# Changes to a minibinder against CheW

The target is the chemotaxis protein CheW from Vampirovibrio.

Target sequence: MASRSFATFLLNEQHYGIEILLIREINRQLEMTPIPHAADYIRGLLNLRGQIVTILDLNKRLGLKDTQLSERSHNIILKTDQELQNINNELVTAPDKVGFLVDDIQDVLIVSEEDIEFPPANLGKVDGQFLSGVIKQDNKLVAILSVEKLLRQVAFS

Starting binder sequence: NVKKKMIEKLETFAEQIEEYGEIDDEQLFQVLNDAEEAKQDIEKDDDEEDDEDEELAELLEELKKLIFKAFSYDDDAMKELIPVIKKLIKIQ

Backbone model:
Amino acid sequence: MASRSFATFLLNEQHYGIEILLIREINRQLEMTPIPHAADYIRGLLNLRGQIVTILDLNKRLGLKDTQLSERSHNIILKTDQELQNINNELVTAPDKVGFLVDDIQDVLIVSEEDIEFPPANLGKVDGQFLSGVIKQDNKLVAILSVEKLLRQVAFS
Amino acid sequence: NVKKKMIEKLETFAEQIEEYGEIDDEQLFQVLNDAEEAKQDIEKDDDEEDDEDEELAELLEELKKLIFKAFSYDDDAMKELIPVIKKLIKIQ
């Protein structure tokens, strides 16, 4: 029985998820260096043990209201395309080190492939082009994000 | 064997938690990735599932959930990892 595992989190009180295989790590390091003149959804640069990681404000990337930083806020650091080559060459992120600032980390969601429904054209304010699926479980709706499309056309200085 | 490699990593992981009280976030996610790989190997062997494979899958699911809770400031989740890891080791 094929199953898929998603890391879930909150953006503006709604549940979202991304494929766990795409994640390199999650941390709570919220101090960042701003990037002058960057797109409004680029939060800044994170120095992660000597590696520079660009953090995107996922609320802004999806057209939602700004993340209110709190002790519950987290960065989800993604694997690069190179790191994914040895795991699953069909998965895509970016050649550069990138992460997502999210409002709160939730649970791991494990479902069979059949339980993942096609996304709607829109889910509230979120354009369906950024969604790869929707899961209904435990009286809540979890929107699965397309990390590839979230990172498309992102200008990295 | 994937199961054997996973168990050796879990033993190292448990020792680090017992010795240091925690491990860093990168190592924690390495264990999560290893658990995901082990799950995929169990699912490939559909014809030879047994009670131990079912128990293994349940424990791996619990392990993944506890790892993720540890990222959300749940100090109890870190402590709960050790007994789950020890159960996984005993299945072998």
């Amino acid at each position: 029985m094929a199953s898929r595992s998603f890391a879930t989190f909150l953006l503006n009180e709604q549940h979202y998820g991304i494929e766990i295989l795409l994640i390199r790590e999650i941390n709570r390091q919220l101090e960042m260096t701003p990037i002058p003149h960057a797109a409004d959804y680029i939060r800044g640069l994170l120095n992660l043990r000597g590696q520079i990681v660009t953090i995107l404000d996922l609320n802004k990337r999806l057209g939602l209201k700004d993340t209110q930083l709190s002790e519950r806020s987290h960065n989800i650091i993604l694997k690069t395309d190179q790191e994914l080559q040895n795991i699953n060459n069909e998965l895509v992120t970016a050649p550069d080190k990138v992460g997502f600032l999210v409002d709160d980390i939730q649970d791991v969601l494990i479902v069979s492939e059949e339980d993942i429904e096609f996304p709607p054209a829109n889910l509230g304010k979120v354009d369906g082009q950024f969604l790869s699926g929707v899961i209904k479980q435990d009286n809540k709706l979890v929107a699965i994000l397309s990390v590839e499309k979230l990172l498309r056309q992102v200008a990295f200085s | 064997n994937v199961k054997k490699k996973m168990i050796e990593k879990l033993e190292t992981f448990a020792e680090q938690i017992e010795e240091y009280g925690e491990i860093d976030d990168e190592q924690l996610f390495q264990v999560l990735n290893d658990a995901e790989e082990a799950k995929q190997d169990i699912e490939k062997d559909d014809d030879e599932e047994d009670d131990e494979d079912e128990e293994l899958a349940e424990l791996l699911e619990e392990l993944k959930k506890l790892i993720f809770k540890a990222f959300s400031y749940d100090d109890d989740a870190m402590k709960e990892l050790i007994p789950v890891i020890k159960k996984l080791i005993k299945i072998q």

All structures and binding effects here are predictions rather than measurements, and may be mistaken.

## Round 1: Val84Thr

Binder Val84, in helix 4, becomes the more polar threonine. Its contacts are unknown, since the starting design cannot be placed reliably on CheW. The variant is about as likely to bind, by the model. Its placement stays uncertain, and the starting design remains the template.

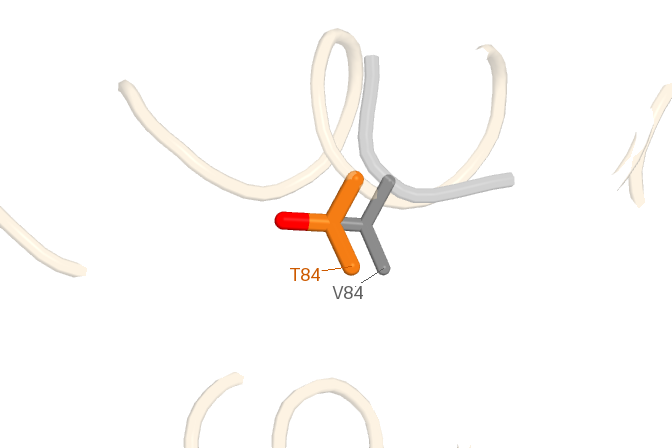
Val84Thr, with the old side chain gray and the new one orange; target residues, blue in other close-ups, are too distant to appear. Only one of the repeated predictions is pictured each time, with dashes for its possible hydrogen bonds; the description keeps to bonds found in a majority of the models.

## Round 2: Tyr73Met

Methionine replaces the aromatic Tyr73 in a binder loop. Predicted binding is essentially unchanged. No dependable binding mode emerges, and the change is dropped.

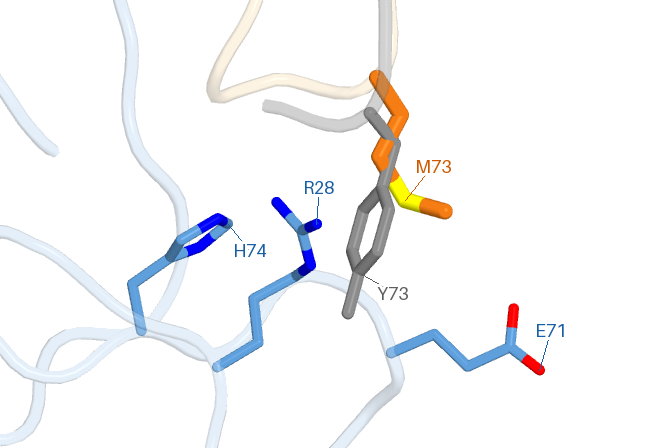
Tyr73Met beside CheW Arg28, Glu71 and His74.

## Round 3: Glu36Leu/Glu61Tyr

Glutamates in binder helices 2 and 3 give way to uncharged, more hydrophobic residues. This is expected to be a weaker binder. With neither design reliably docked, contacts cannot explain why, and the template stands.

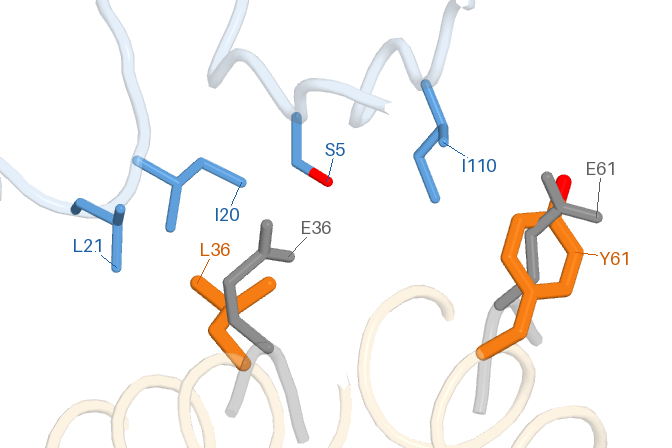
Glu36Leu/Glu61Tyr with CheW Ser5, Ile20, Leu21 and Ile110.

## Round 4: Phe68Met

Phe68, in binder helix 3 and without assignable contacts, becomes methionine. By the model, the design is more likely to bind, and it becomes the template. It now has a well-defined position, with Met68 against CheW Ala7, Ile26 and Val108. A flexible side chain probably fits these hydrophobic strand residues better than a rigid ring.

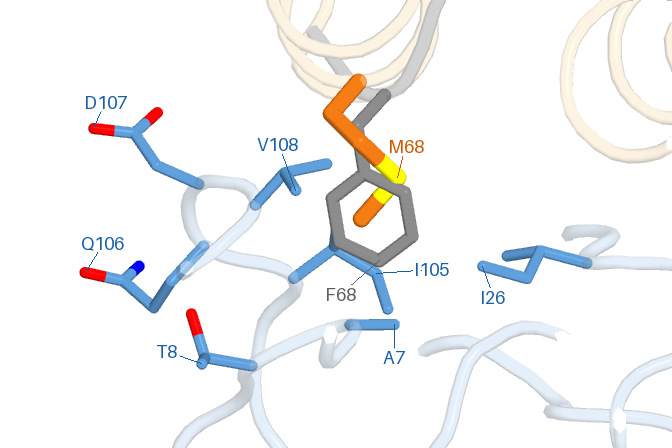
Phe68Met among CheW Ala7, Ile26, Ile105 and Val108.

## Round 5: Glu36Asp/Lys65Gln/Met68Ala

Binder Glu36 hydrogen-bonds to CheW Ser5 and lies against its Ile20 and Leu21. In helix 3, Lys65 grazes CheW Val108 and Met68 covers the hydrophobic patch. Shortening all three is expected to give a weaker binder, so none is kept. The docking becomes uncertain, plausibly because alanine and aspartate cannot reach as far, though the changes are not separated.

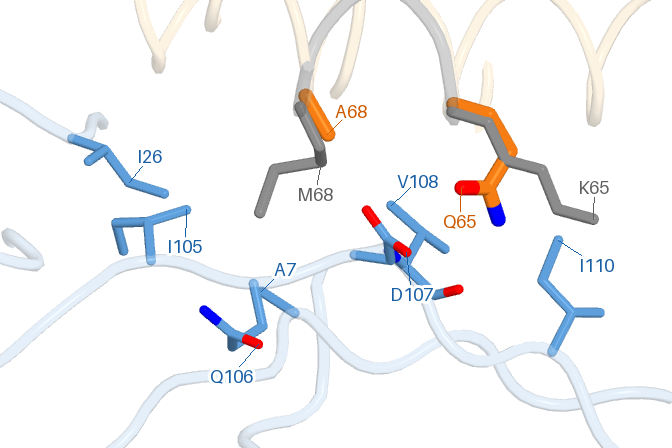
Met68Ala and Lys65Gln overlaid on the template's pose, near CheW Ala7, Ile26 and Val108.

## Round 6: Glu43Leu/Lys64Asn

Glu43 in binder helix 2 touches CheW Ala2 and hydrogen-bonds to its Ser3. Lys64 in helix 3 bonds to CheW Ser5 and touches its Val108. The modelled chance of binding stays about level, and the template is retained. Both new residues only skim the target, and binder Lys39 loses its bonds to CheW Ser3, suggesting that these polar contacts are dispensable.

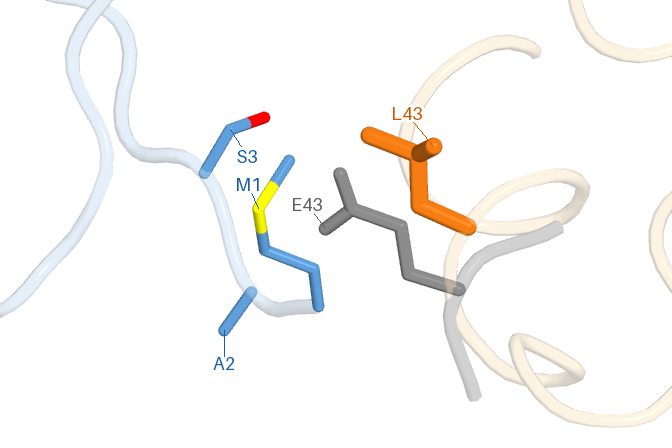
Glu43Leu near CheW Met1, Ala2 and Ser3.

## Round 7: Phe29Trp/Phe71Tyr

Phe29 in binder helix 2 lies along CheW Ile23 to Ile26, and Phe71 in helix 3 also meets that Ile26. The pair is expected to make a stronger binder and is carried forward. Trp29 additionally reaches CheW Ile20 and hydrogen-bonds to the backbone of its Ile23 and Arg24, while Tyr71 keeps the old contact. The larger indole and its NH donor are a likely cause, though Tyr71 may contribute.

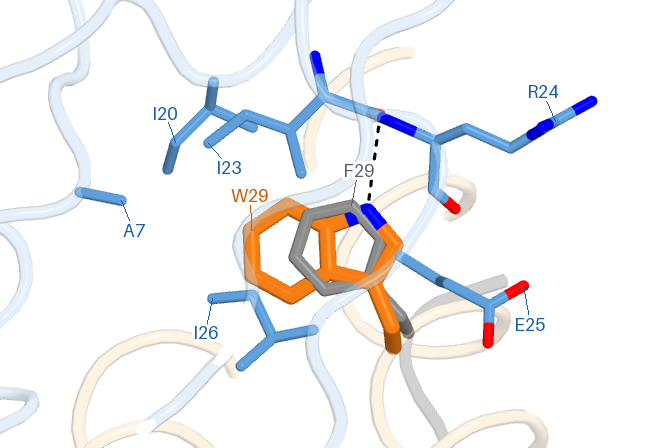
Phe29Trp with CheW Ile20 and Ile23 to Ile26.

## Round 8: Trp29Met

Methionine replaces binder Trp29, which both covers hydrophobic surface and bonds to the target backbone. The model rates this less likely to bind, so tryptophan stays. Met29 lacks the hydrogen bonds and misses CheW Ile20 and Ile26, and binder Asp25 loses its salt bridge to CheW Arg28. Hydrophobicity alone seems insufficient here.

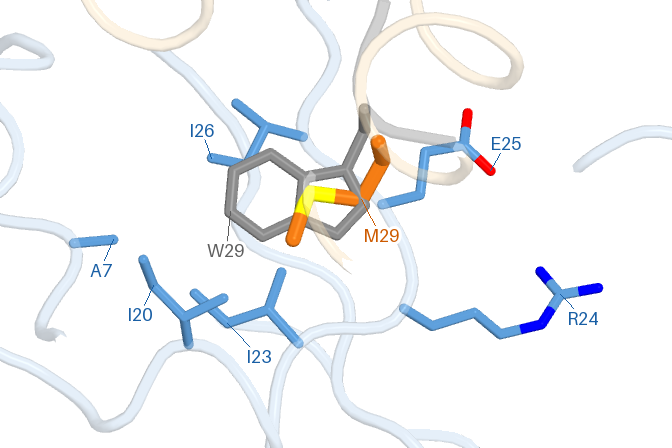
Trp29Met with CheW Ile20 and Ile23 to Ile26.

## Round 9: Asp25Glu/Met68Leu

Asp25 in binder helix 2 touches CheW Asn27 and pairs with its Arg28, while binder Met68 now contacts CheW Ala7, Ile105, Asp107 and Val108. These conservative changes are expected to yield a far weaker binder and are discarded. No reliable placement remains. Leucine's branching or glutamate's extra length may spoil the fit.

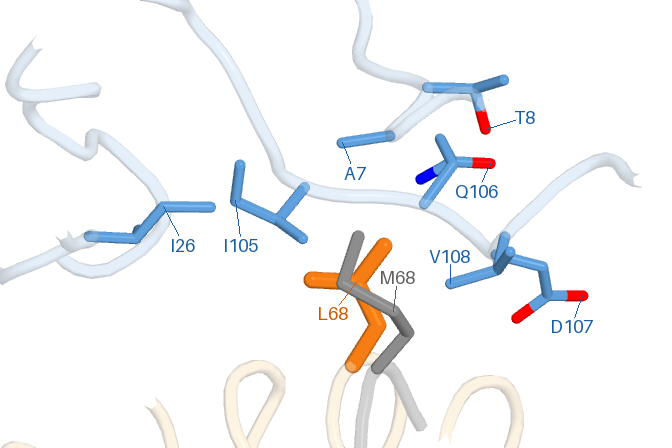
Met68Leu among CheW Ala7, Ile105, Asp107 and Val108.

## Round 10: Glu26Leu/Leu32Ile

In binder helix 2, Glu26 forms a salt bridge with CheW Arg49 but sits near the like-charged CheW Glu25, and Leu32 rests on CheW Ile20. The variant is much less likely to bind, by the model, and is not kept. Both residues retain their neighbours, but the salt bridge goes, as do some contacts of binder Glu36 and Glu43. The lost charge or a β-branched residue in the helix could be responsible, though the contacts hardly explain so large a drop.

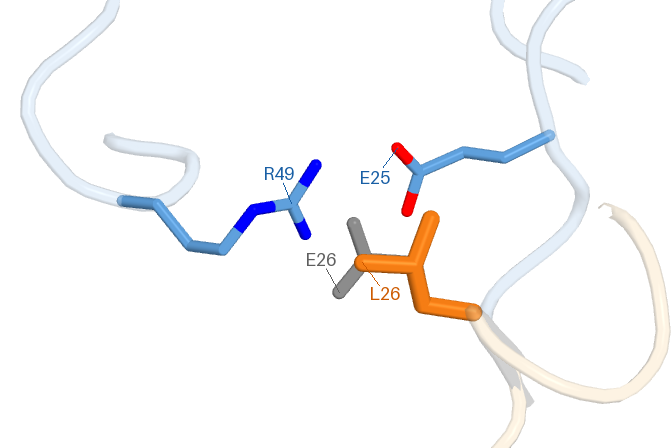
Glu26Leu beside CheW Glu25 and Arg49.

## Round 11: Asp25Ile

Binder Asp25, the partner of CheW Asn27 and Arg28, becomes isoleucine. A far weaker binder is expected, and aspartate stays. The design no longer docks convincingly, probably because isoleucine cannot pair with the arginine and is an awkward shape for this polar spot.

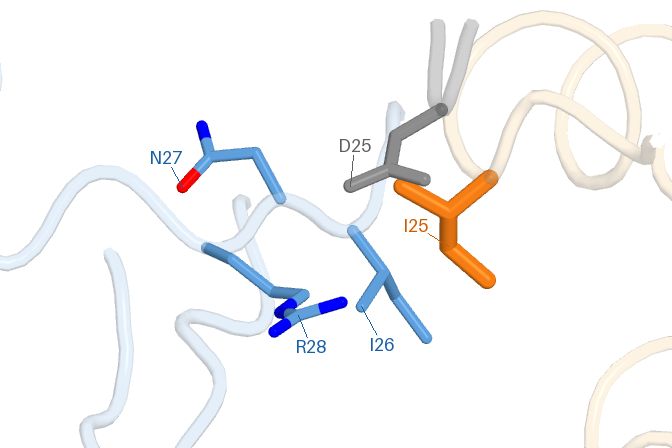
Asp25Ile beside CheW Ile26, Asn27 and Arg28.

## Round 12: Glu36Tyr/Met68Lys/Ser72Val

Binder Glu36 bonds to CheW Ser5, Met68 occupies the hydrophobic patch, and the backbone of Ser72 in helix 3 bonds to CheW Arg72. By the model, binding becomes far less likely, leaving the template in place. The binding mode is undefined. A charge on the patch or a bulky ring at binder position 36 could be costly, but neither is tested alone.

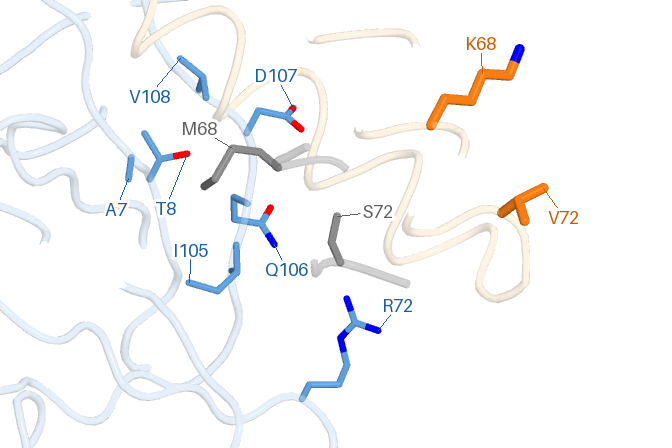
Met68Lys and Ser72Val overlaid on the template's pose, near CheW Ala7, Arg72, Ile105 and Val108.

## Round 13: Lys65His

Histidine replaces binder Lys65, which only brushes CheW Val108. The result is expected to be a stronger binder and becomes the template. His65 settles against CheW Asp107 and Val108 and hydrogen-bonds to the aspartate, although binder Met68 loses CheW Ile105. The compact ring may sit on this strand more steadily than a mobile lysine.

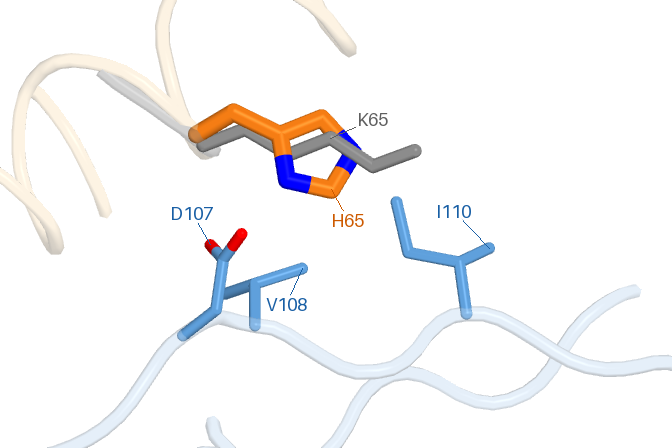
Lys65His with CheW Asp107, Val108 and Ile110.

## Round 14: Gln40Glu/Glu43Gln

In binder helix 2, Gln40 lightly touches CheW Leu21, and Glu43 engages CheW Ala2 and Ser3. Swapping them makes binding less likely, by the model, and the swap is dropped. Both new residues make only faint contact. Gln43 lacks the bonds to CheW Ser3, but round 6 tolerates that loss, so the cause is unclear.

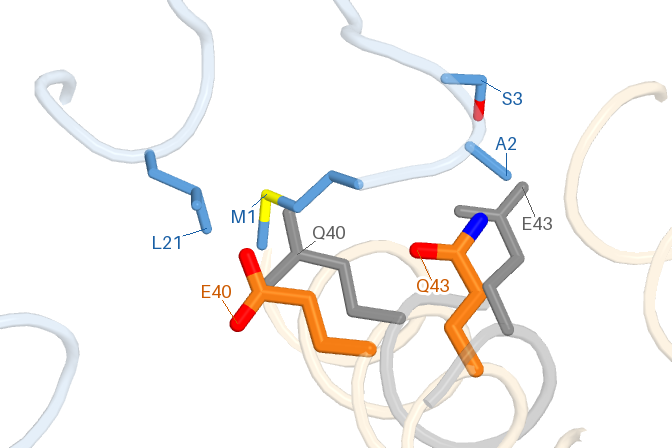
Gln40Glu/Glu43Gln near CheW Met1, Ala2, Ser3 and Leu21.

## Round 15: Glu36Gln

Binder Glu36, which bonds to CheW Ser5 and lies on its Ile20 and Leu21, becomes a neutral amide of similar size. This is expected to be a weaker binder, so glutamate remains. Gln36 scarcely reaches CheW Ser5 and Ile20, and binder Lys39 loses its bonds to CheW Ser3 and Ser5. The carboxylate may both accept the serine's hydrogen bond and position the lysine.

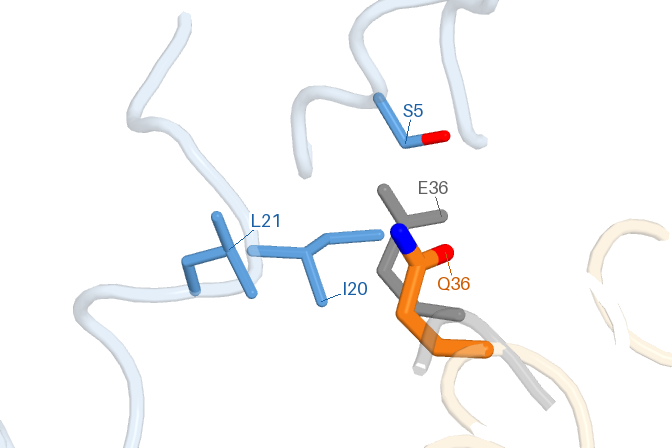
Glu36Gln with CheW Ser5, Ile20 and Leu21.

## Round 16: Gln30Glu/Tyr73Gly

Gln30 in binder helix 2 has no persistent partner, whereas binder Tyr73 leans on CheW Arg28 and Arg72 and bonds to the backbone of CheW Glu71. The model finds the variant less likely to bind, and it is set aside. Neither new residue holds the target, and the binder shifts, gaining some contacts and losing others. Removing the ring and loosening the loop is a plausible cause, though the added charge may matter.

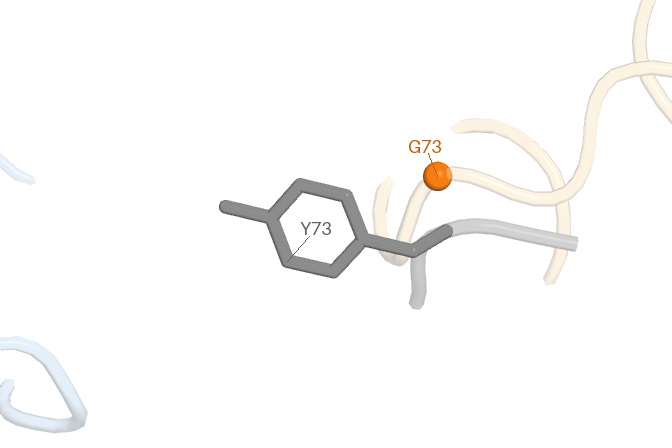
Tyr73Gly, with the old binder overlaid on the new pose and no target residue near enough to draw.

## Round 17: Glu37Met/Gln40Glu/Ser72Arg

In binder helix 2, Glu37 grazes CheW Leu21 and Ile87, and Gln40 grazes the same leucine. Binder Ser72 hydrogen-bonds to CheW Arg72 and the backbone of CheW Ile105. Together the changes are expected to give a stronger binder, and all are kept.

Met37 now rests on CheW Ile87 and Glu40 on CheW Leu21. Binder Arg72 keeps the bond to CheW Ile105, touches its Gln106 and forms a salt bridge with its Asp107. Added packing and charge pairing probably help, even though binder Glu26 loses its bridge to CheW Arg49, but no single change can be credited.

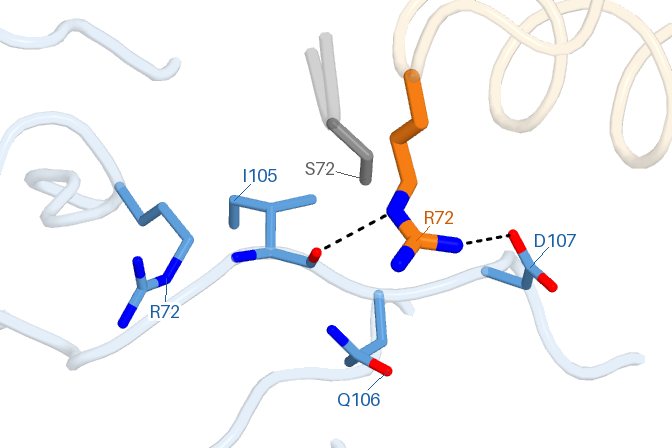
Binder Ser72Arg with CheW Arg72, Ile105, Gln106 and Asp107.

## The final design

The best design comes from round 17 and carries Phe29Trp/Glu37Met/Gln40Glu/Lys65His/Phe68Met/Phe71Tyr/Ser72Arg. It is expected to be a far stronger binder than the start.

Final sequence: NVKKKMIEKLETFAEQIEEYGEIDDEQLWQVLNDAEMAKEDIEKDDDEEDDEDEELAELLEELKHLIMKAYRYDDDAMKELIPVIKKLIKIQ

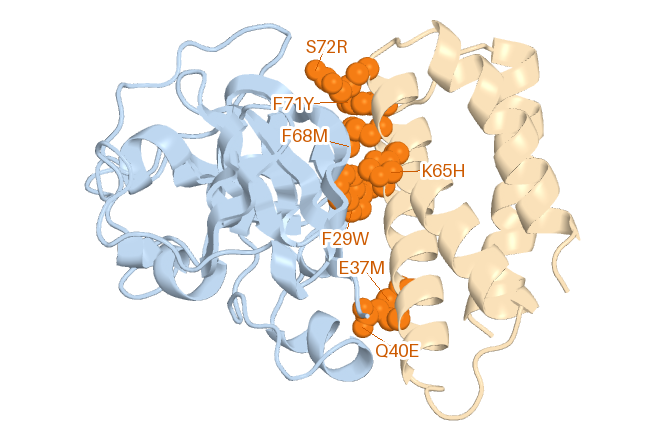
The final complex, with CheW pale blue, the binder pale orange and side chains that differ from the start as orange spheres.

## What CheW wants from a binder

The predictions favor two hydrophobic anchors on binder helices 2 and 3. Tryptophan at 29 covers CheW Ile20 and Ile23 to Ile26 while bonding to the backbone, and flexible methionine at 68 fits the patch around CheW Val108.

Around these, they favor binder Asp25 facing CheW Arg28, Glu36 facing CheW Ser5, and His65, which finally rests on CheW Ile110. Binder Met37, Glu40, Tyr71 and Arg72 are supported only in combination with other changes.

By the model, the changes to avoid are shrinking binder Trp29 and removing the charge at 25 or 36. Phenylalanine at 68 is also disfavored, as are combinations containing alanine, leucine or lysine there, and the pairs Glu26Leu/Leu32Ile and Gln30Glu/Tyr73Gly.